# Fitting a minibinder to a DUF3168 protein

The binder covers an exposed strand edge on its target, the sheet face beside it and several neighbouring loops. That target is a DUF3168 domain-containing protein from a Verrucomicrobiota bacterium.

Target sequence: MPETTTSGEQILEAVVAGPDGANRLFTVTGAANVQILASGDPDPVNPTWTFLVGPTLTRGQFYRAIAAASVASQGVSKRGVPSDYTVQINSVEADWDDESERVEVRVELFLSSSRATVNVNQLRYWVTILAQI

Starting minibinder, 94 residues: SNSPSISEALQAAIDYVKGKGPTEDELRDLARKAVEEIAKKADPKSKHYHFNIELKGKNKGLAEIIVKKGSLDDMVDDLLDQLLVLAENLVANN

The predicted pose of the binder on its target:
């Protein structure tokens, strides 16, 4: 399975009260280095990208994660005419991934352009993870 | 990678933007091979081909190039343009 590179990850951990006693709350920020290219003309495209964040957890430790992400780096390369383009994030989901034992963030993008190559080079993420212990 | 030739085409594009060869014709031929390879494997109902490229070295990670289905010549031109954009990005990061 291809691996997306992340950089600059920071994790803040706090102990919080939970339904079964003390829980751990992680706030995780960082950047996912992607290289997503499309010409999005005439039809837009909706690529989906995933990357792993945060600490290793067992299935039983994981309660919940929520995430936000933004496009941190993007560009457009014209094909000989002025063009408009759109880069947006349609959805951001986070859930525990059994194979890696880490939280996986899934981002769906929307890329559209008029006769140009649109590229997204970096996403910045913010993820909150609630876990046992 | 989901096409044996896409990784070769990207390396060729990188060499090309660095001024070290290959020729444009050689690069285009590699792009053509990559399009032909992915067409054999792709979902016939999709409007696009999705090239996934594993990046190595300092830029280790994954890249995705999305090409709208059309005539072979149009798809090769589109893929080549996008490979050159990707190659320029990778060279600039080094």
């Amino acid at each position: 399975m291809p691996e997306t590179t992340t950089s600059g990850e920071q994790i803040l951990e706090a102990v919080v009260a939970g339904p079964d006693g003390a829980n751990r709350l992680f706030t995780v920020t960082g950047a996912a280095n992607v290289q997503i290219l499309a010409s999005g003309d005439p039809d837009p495209v909706n690529p989906t990208w995933t990357f792993l964040v945060g600490p290793t957890l067992t299935r039983g430790q994981f309660y919940r994660a929520i995430a936000a992400a933004s496009v941190a780096s993007q560009g457009v390369s014209k094909r000989g005419v002025p063009s408009d383009y759109t880069v947006q994030i349609n959805s951001v989901e986070a859930d525990w991934d059994d194979e890696s034992e880490r939280v996986e963030v899934r981002v769906e993008l929307f890329l559209s352009s008029s006769r140009a190559t649109v590229n997204v080079n970096q996403l910045r993420y913010w993820v909150t993870i609630l876990a046992q212990i | 990678s989901n096409s044996p030739s896409i990784s070769e085409a990207l390396q060729a594009a990188i060499d090309y933007v660095k001024g070290k060869g290959p020729t444009e014709d050689e690069l285009r031929d590699l792009a053509r091979k990559a399009v032909e390879e992915i067409a054999k494997k792709a979902d016939p109902k999709s409007k696009h081909y999705h090239f996934n490229i594993e990046l190595k070295g300092k830029n280790k990670g994954l890249a995705e190039i999305i090409v709208k289905k059309g005539s072979l010549d149009d798809m090769v031109d589109d893929l080549l343009d996008q490979l050159l954009v990707l190659a320029e990005n990778l060279v600039a990061n080094n």

The binder's second strand pairs with the backbone of target Q35 and L37, while its third helix lies across target L37, R79 and T117. All structures and binding changes here are computed predictions, not measurements. Each variant is built from, and compared with, the best design so far, called the template.

## Variant 1

How would you characterise the impact of K47->S/L62->K on the bound state?

Prediction: The bound state is stabilised, and both substitutions enter the template.

On the binder's second strand, K62 rests against target P2 and W49 as leucine did. Lysine may suit this spot by offering a hydrocarbon stem with a water-friendly tip. In a binder loop, S47 gives up a faint contact with target D43. This pairing cannot show which substitution helps.

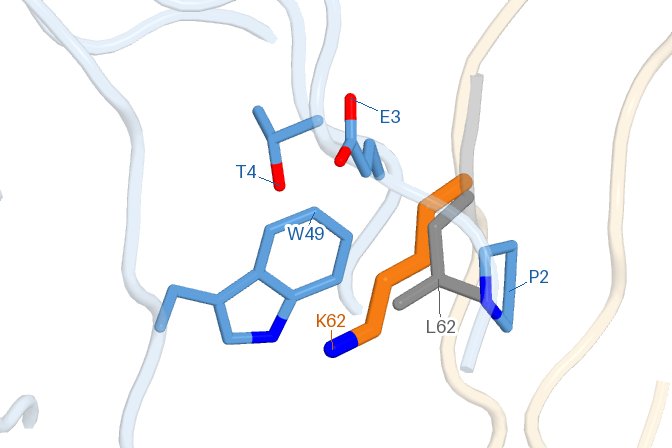
L62->K, with the old side chain gray, the new one orange, and target P2, E3, T4 and W49 blue. These views use one predicted model apiece and draw its polar contacts as dashes; the discussion ignores those that don't recur across predictions.

## Variant 2

Should I53->A/I66->S go into the affinity-maturation round?

Prediction: No; it is expected to undermine binding severely.

Binder I66 pairs with the backbone of target L37 and nestles among target A38, V45 and P47, while first-strand I53 only grazes target P2. The variant cannot be placed reliably on the target. Losing hydrophobic bulk at 66 is a plausible cause, although shrinking I53 could also weaken the binder's fold.

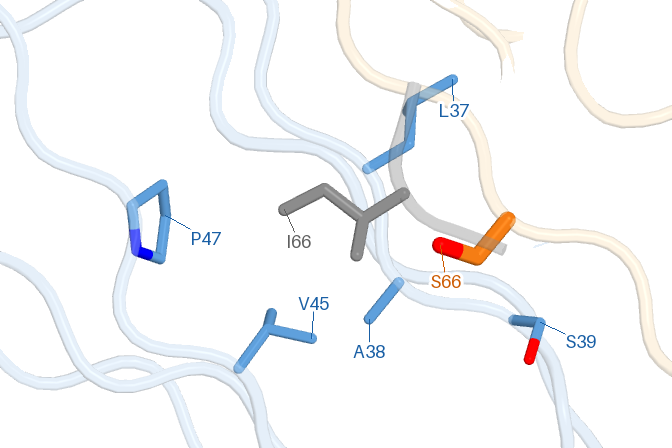
I66->S beside target L37, A38, V45 and P47.

## Variant 3

Where does the K60->S/A63->H variant land relative to the template?

Prediction: Far below it.

In the template, loop residue K60 makes a backbone hydrogen bond to target T5, and second-strand A63 sits against target Q35. No dependable bound arrangement emerges for the variant. Histidine may be too large for alanine's place, but its effect is mixed with that of the serine.

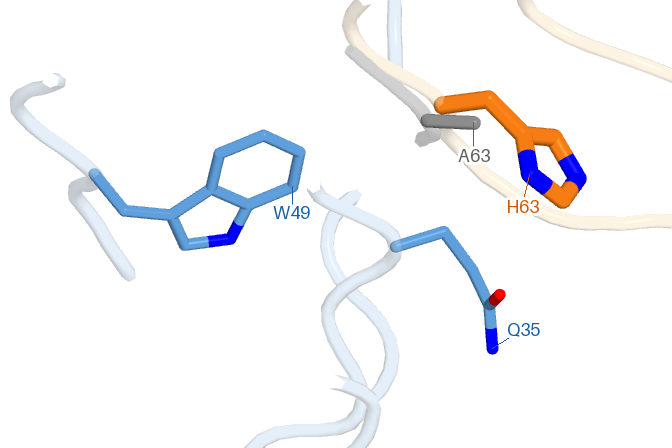
A63->H near target Q35 and W49.

## Variant 4

Would N89->Q be considered an affinity-maturing change?

Prediction: No, it erodes modelled affinity.

This substitution lengthens an amide side chain on the binder's third helix by one carbon. Both versions only brush target Q35, N119 and N121, so the contacts leave the decline unexplained.

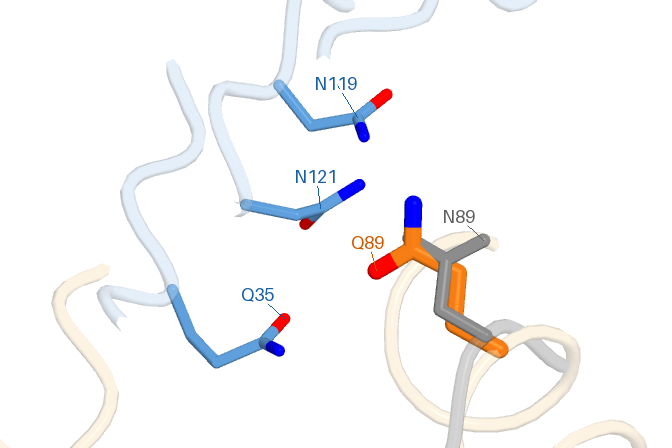
N89->Q with target Q35, N119 and N121.

## Variant 5

If you tried G61->N in the binder, what outcome for binding would you anticipate?

Prediction: A decline.

G61, on the binder's second strand, lightly contacts target P2, E3 and T5. Asparagine leans on T5 and hydrogen-bonds to it, but binder E54 loses its contact with target P2. Glycine permits backbone shapes that other residues resist, and that freedom may be worth more than the new bond.

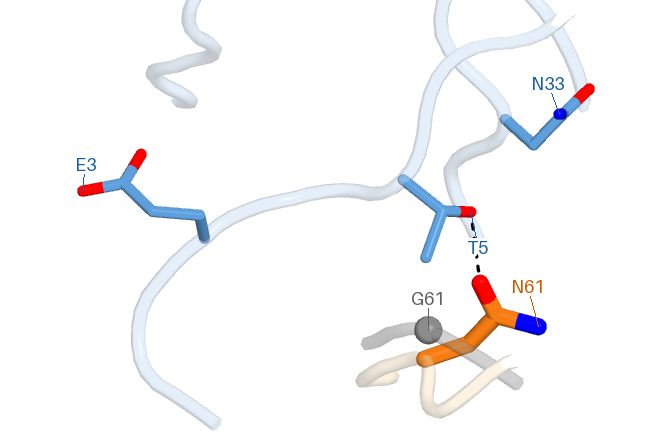
G61->N beside target E3, T5 and N33.

## Variant 6

Would G61->H be a gain or a loss for binding to the target?

Prediction: A loss.

Histidine exchanges glycine's light contacts near the target's N-terminus for one with target N33, and binder E54 again parts from target P2. A different side chain brings the same cost, suggesting that position 61 accommodates added bulk poorly.

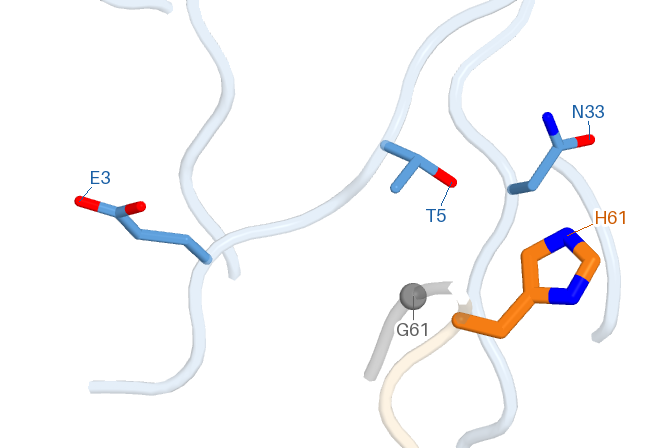
G61->H with target E3, T5 and N33.

## Variant 7

How would you characterise the impact of A63->Y on the bound state?

Prediction: The bound state is greatly destabilised.

Replacing the small methyl group next to target Q35 with an aromatic ring leaves the binder without a convincing docked position. Here position 63 changes alone. Together with the earlier histidine, it suggests there is little room beside the paired strands.

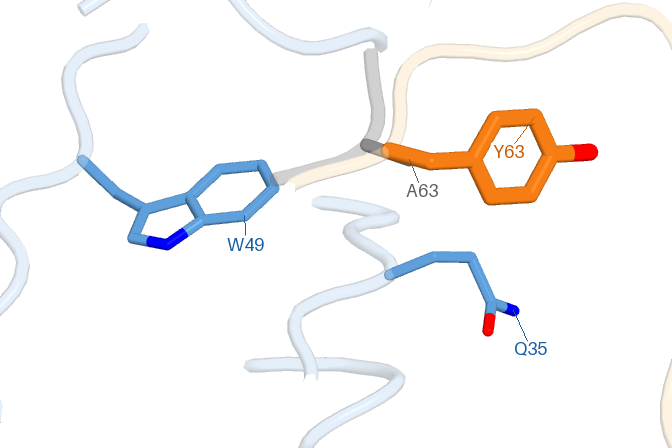
A63->Y near target Q35 and W49.

## Variant 8

Should K68->N/D81->A go into the affinity-maturation round?

Prediction: Yes; it is expected to boost binding, and both substitutions join the template.

Second-strand K68 formed a salt bridge with target D43. N68 instead hydrogen-bonds to the backbone of target D41 and D43 and fits against D41 and P42. On the third helix, A81 still touches target R79 but gives up aspartate's salt bridge. Binder H48 also gains a bond to the backbone of target P44.

Exposed salt bridges often contribute little because water competes for the charges, so a closer fit to the loop may outweigh them. Neither substitution can be credited alone.

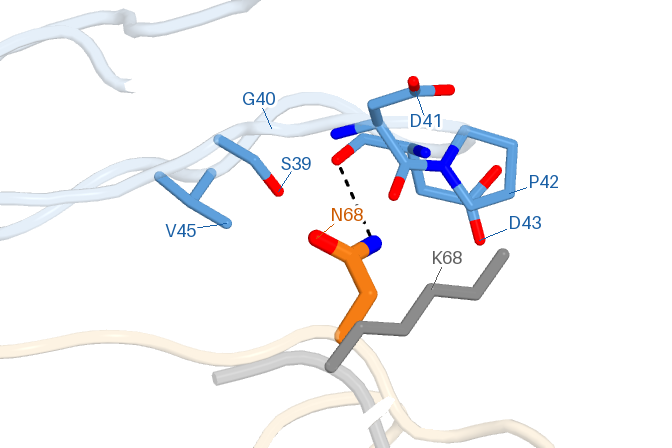
K68->N along the target loop containing D41, P42 and D43.

## Variant 9

Where does the K62->L variant land relative to the template?

Prediction: Below it.

Restoring the original leucine isolates position 62 and supports a contribution from lysine in variant 1. Both side chains lie against target W49, so that contact does not explain the difference. Lysine may simply cope better with partial exposure to water.

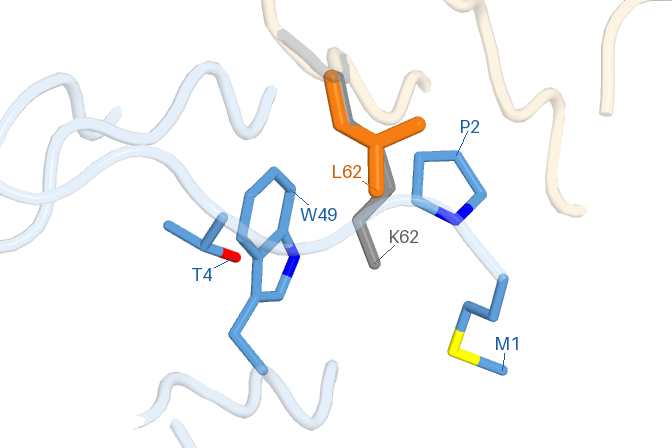
K62->L among target M1, P2, T4 and W49.

## Variant 10

Would D78->E be considered an affinity-maturing change?

Prediction: No, computed affinity stays about flat, and the template keeps D78.

On the binder's third helix, the longer acid retains the hydrogen bond to target S39 but loses the salt bridge to target R79. Binder A81 also leaves R79, and binder Q82 loses its bond to target A38. New contacts may compensate: binder S47 and H48 meet target D43, and binder N68 bonds to target S39.

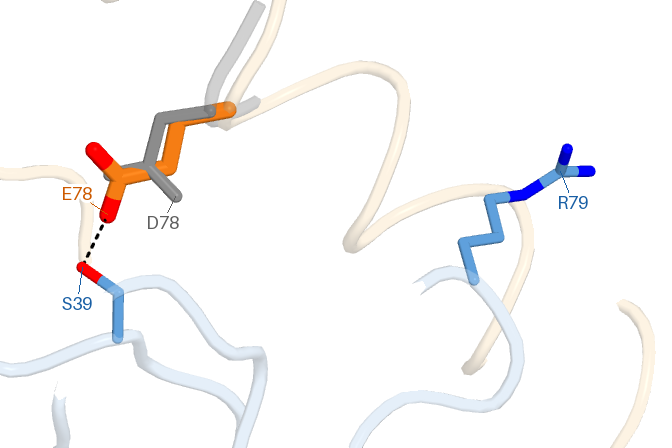
D78->E beside target S39 and R79.

## Variant 11

If you tried E54->Y/E64->S, what would you anticipate for binding?

Prediction: A decline.

First-strand E54 rested on target P2, which tyrosine hardly reaches. Second-strand S64 preserves the backbone pairing and still touches target W49, but lacks glutamate's hydrogen bond to it. Bonds from binder H48 and N68 to target P44 and D41, respectively, also disappear. Either substitution could be responsible.

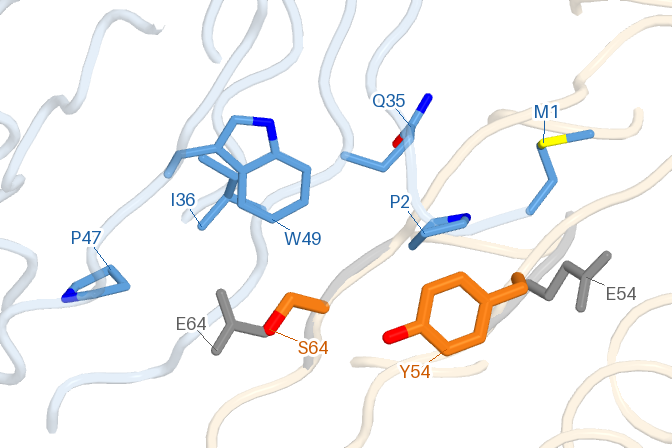
E54->Y/E64->S with target P2, Q35, I36 and W49.

## Variant 12

Would E64->L be a gain or a loss for binding to the target?

Prediction: A gain, and L64 passes into the template.

Leucine keeps the backbone pairing with target Q35 and L37 and lies against target W49 without hydrogen-bonding to it. That bond thus looks dispensable, and a sizeable nonpolar side chain may suit the tryptophan ring better. Elsewhere, binder K60 regains its bond to target T5 and binder V85 reaches target N119, while binder H48 loses its bond to target P44.

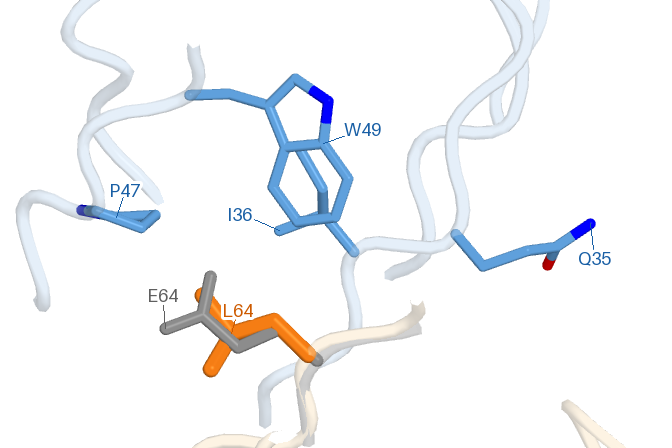
E64->L among target Q35, I36, P47 and W49.

## Variant 13

How would you characterise the impact of G70->K on the bound state?

Prediction: The bound state is strongly destabilised.

G70 sits in a binder loop with no lasting target contact. Lysine adds a hydrogen bond to the backbone of target D41, but binder Q82 loses its bond to target A38. The loop may need glycine to turn properly and position the third helix.

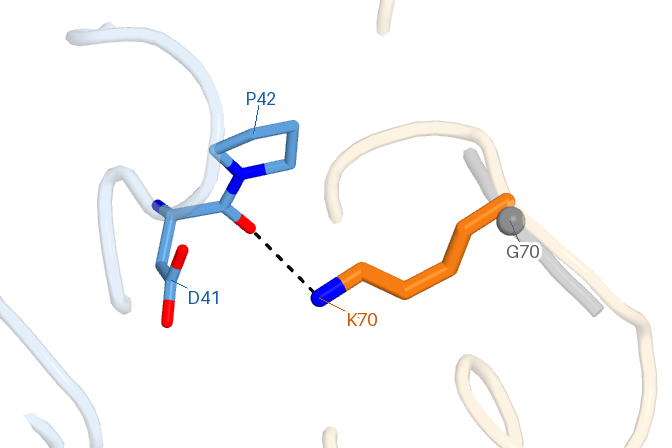
G70->K near target D41 and P42.

## Variant 14

Should G61->L/N68->Y go into the affinity-maturation round?

Prediction: No; modelled binding suffers badly.

Binder L61 now meets target Q35, while Y68 keeps contact with target P42 but forfeits asparagine's bonds to the loop backbone. Binder K60 and D78 lose their bonds to target T5 and S39, respectively. Bulk at 61 is already suspect, and releasing the target loop probably adds to the cost.

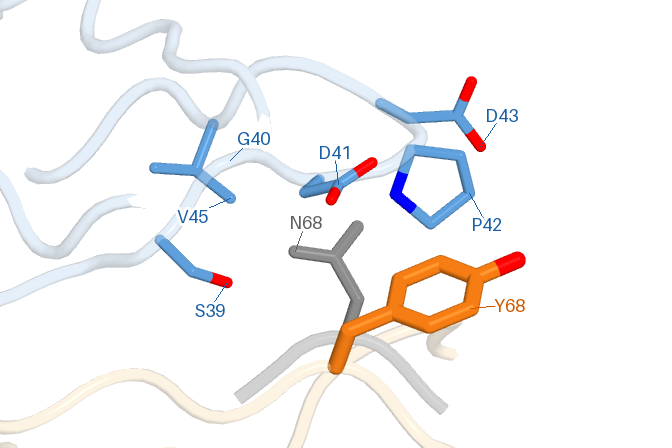
N68->Y beside target D41, P42 and D43.

## Variant 15

Where does the D78->Q/L86->F variant land relative to the template?

Prediction: Far below it.

Both substitutions lie on the binder's third helix. Neutral Q78 touches target S39 but loses the hydrogen bond to it and the salt bridge to target R79. F86 contacts target Q35 and L37 as leucine did, yet binder L64, Q82 and V85 all lose interactions. The larger ring may wedge the interface apart, though the substitutions are not tested separately.

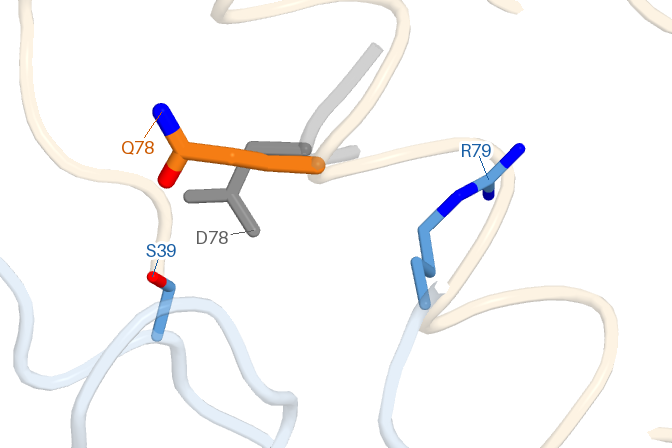
D78->Q with target S39 and R79.

## Variant 16

Would K62->Y/Q82->N be considered an affinity-maturing change?

Prediction: No, it sharply erodes computed affinity.

From the third helix, Q82 spans target L37, A38 and T117 and hydrogen-bonds to the A38 backbone. The shorter asparagine reaches only T117, bonding there instead, and binder D78 and A81 lose their hold on target R79. Binder Y62 keeps target W49 but loses target M1. Reduced reach at 82 is a likely factor, with tyrosine's share unknown.

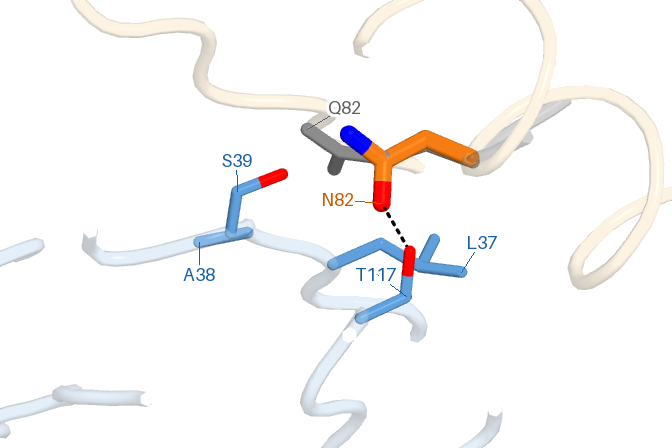
Q82->N among target L37, A38, S39 and T117.

## Variant 17

If you tried K60->N/Q82->L, what outcome for binding would you anticipate?

Prediction: A decline.

Binder L82 covers the same target residues as glutamine but cannot hydrogen-bond to A38 through its side chain. In the binder loop, N60 loses the backbone bond to target T5. Other contacts shift both ways: binder I66 gains pairing with target S39, for example, while binder L64 leaves target W49. Either missing hydrogen bond may matter.

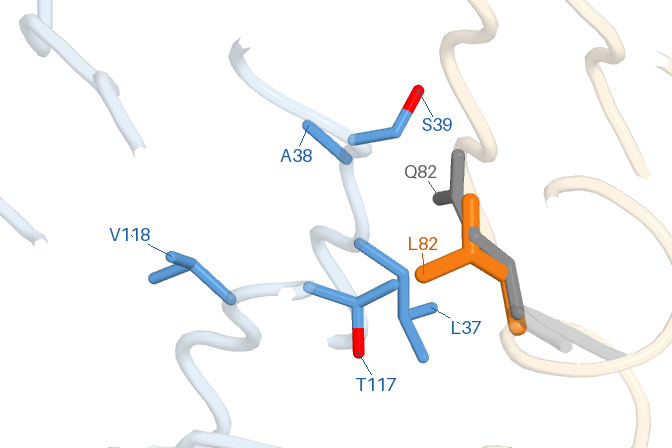
Q82->L beside target L37, A38, S39 and T117.

## Variant 18

Would G61->F/A81->Q be a gain or a loss for binding to the target?

Prediction: A large loss.

Binder Q81 keeps contact with target R79 and adds a hydrogen bond to target T117, while F61 reaches target Q35. However, binder E54, K60 and N68 lose interactions with target P2, T5 and D41, respectively. This echoes the other replacements of G61, although Q81 cannot be cleared of blame.

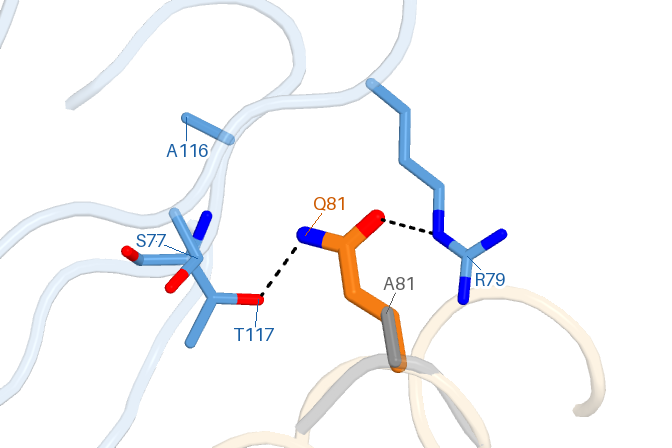
A81->Q near target S77, R79, A116 and T117.

## The resulting design

The best design is variant 12, which carries K47->S/L62->K/E64->L/K68->N/D81->A. It is predicted to bind far better than the starting design, and its interface is modelled with confidence.

Final sequence: SNSPSISEALQAAIDYVKGKGPTEDELRDLARKAVEEIAKKADPKSSHYHFNIELKGKNKGKALIIVNKGSLDDMVDDLLAQLLVLAENLVANN

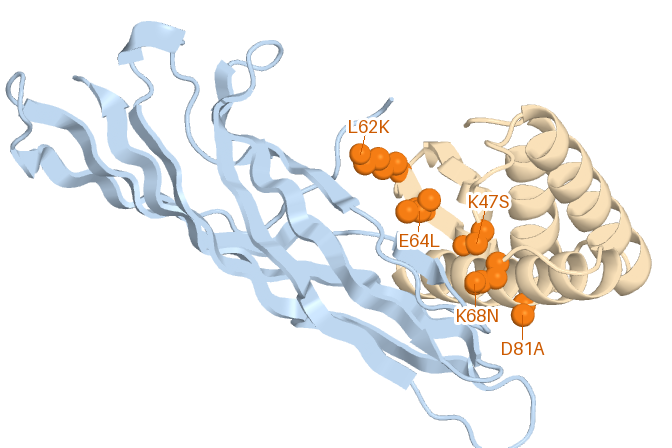
The whole final complex, with the target pale blue, the binder pale orange and the side chains that differ from the start as orange spheres.

## What this target wants from a binder

The predictions favor a binder strand paired with target Q35 and L37. Along it, they prefer lysine at 62 and leucine at 64 against target W49, a small alanine at 63, and probably a hydrophobic side chain such as isoleucine at 66. Asparagine at 68 engages the backbone of target D41 and D43, although its predicted benefit appears only together with alanine at 81.

On the binder's third helix, the favored pattern is an acid at 78 near target S39, a glutamine at 82 that reaches the backbone of target A38, and aliphatic residues at 85 and 86 over target L37. This advice rests largely on contacts and paired substitutions, so it is less certain.

The predictions argue against replacing binder G61 or G70, placing a ring at 63, or lengthening N89. They also discourage judging a substitution by a new hydrogen bond alone, since several variants gain one while losing established contacts elsewhere, and their expected binding falls.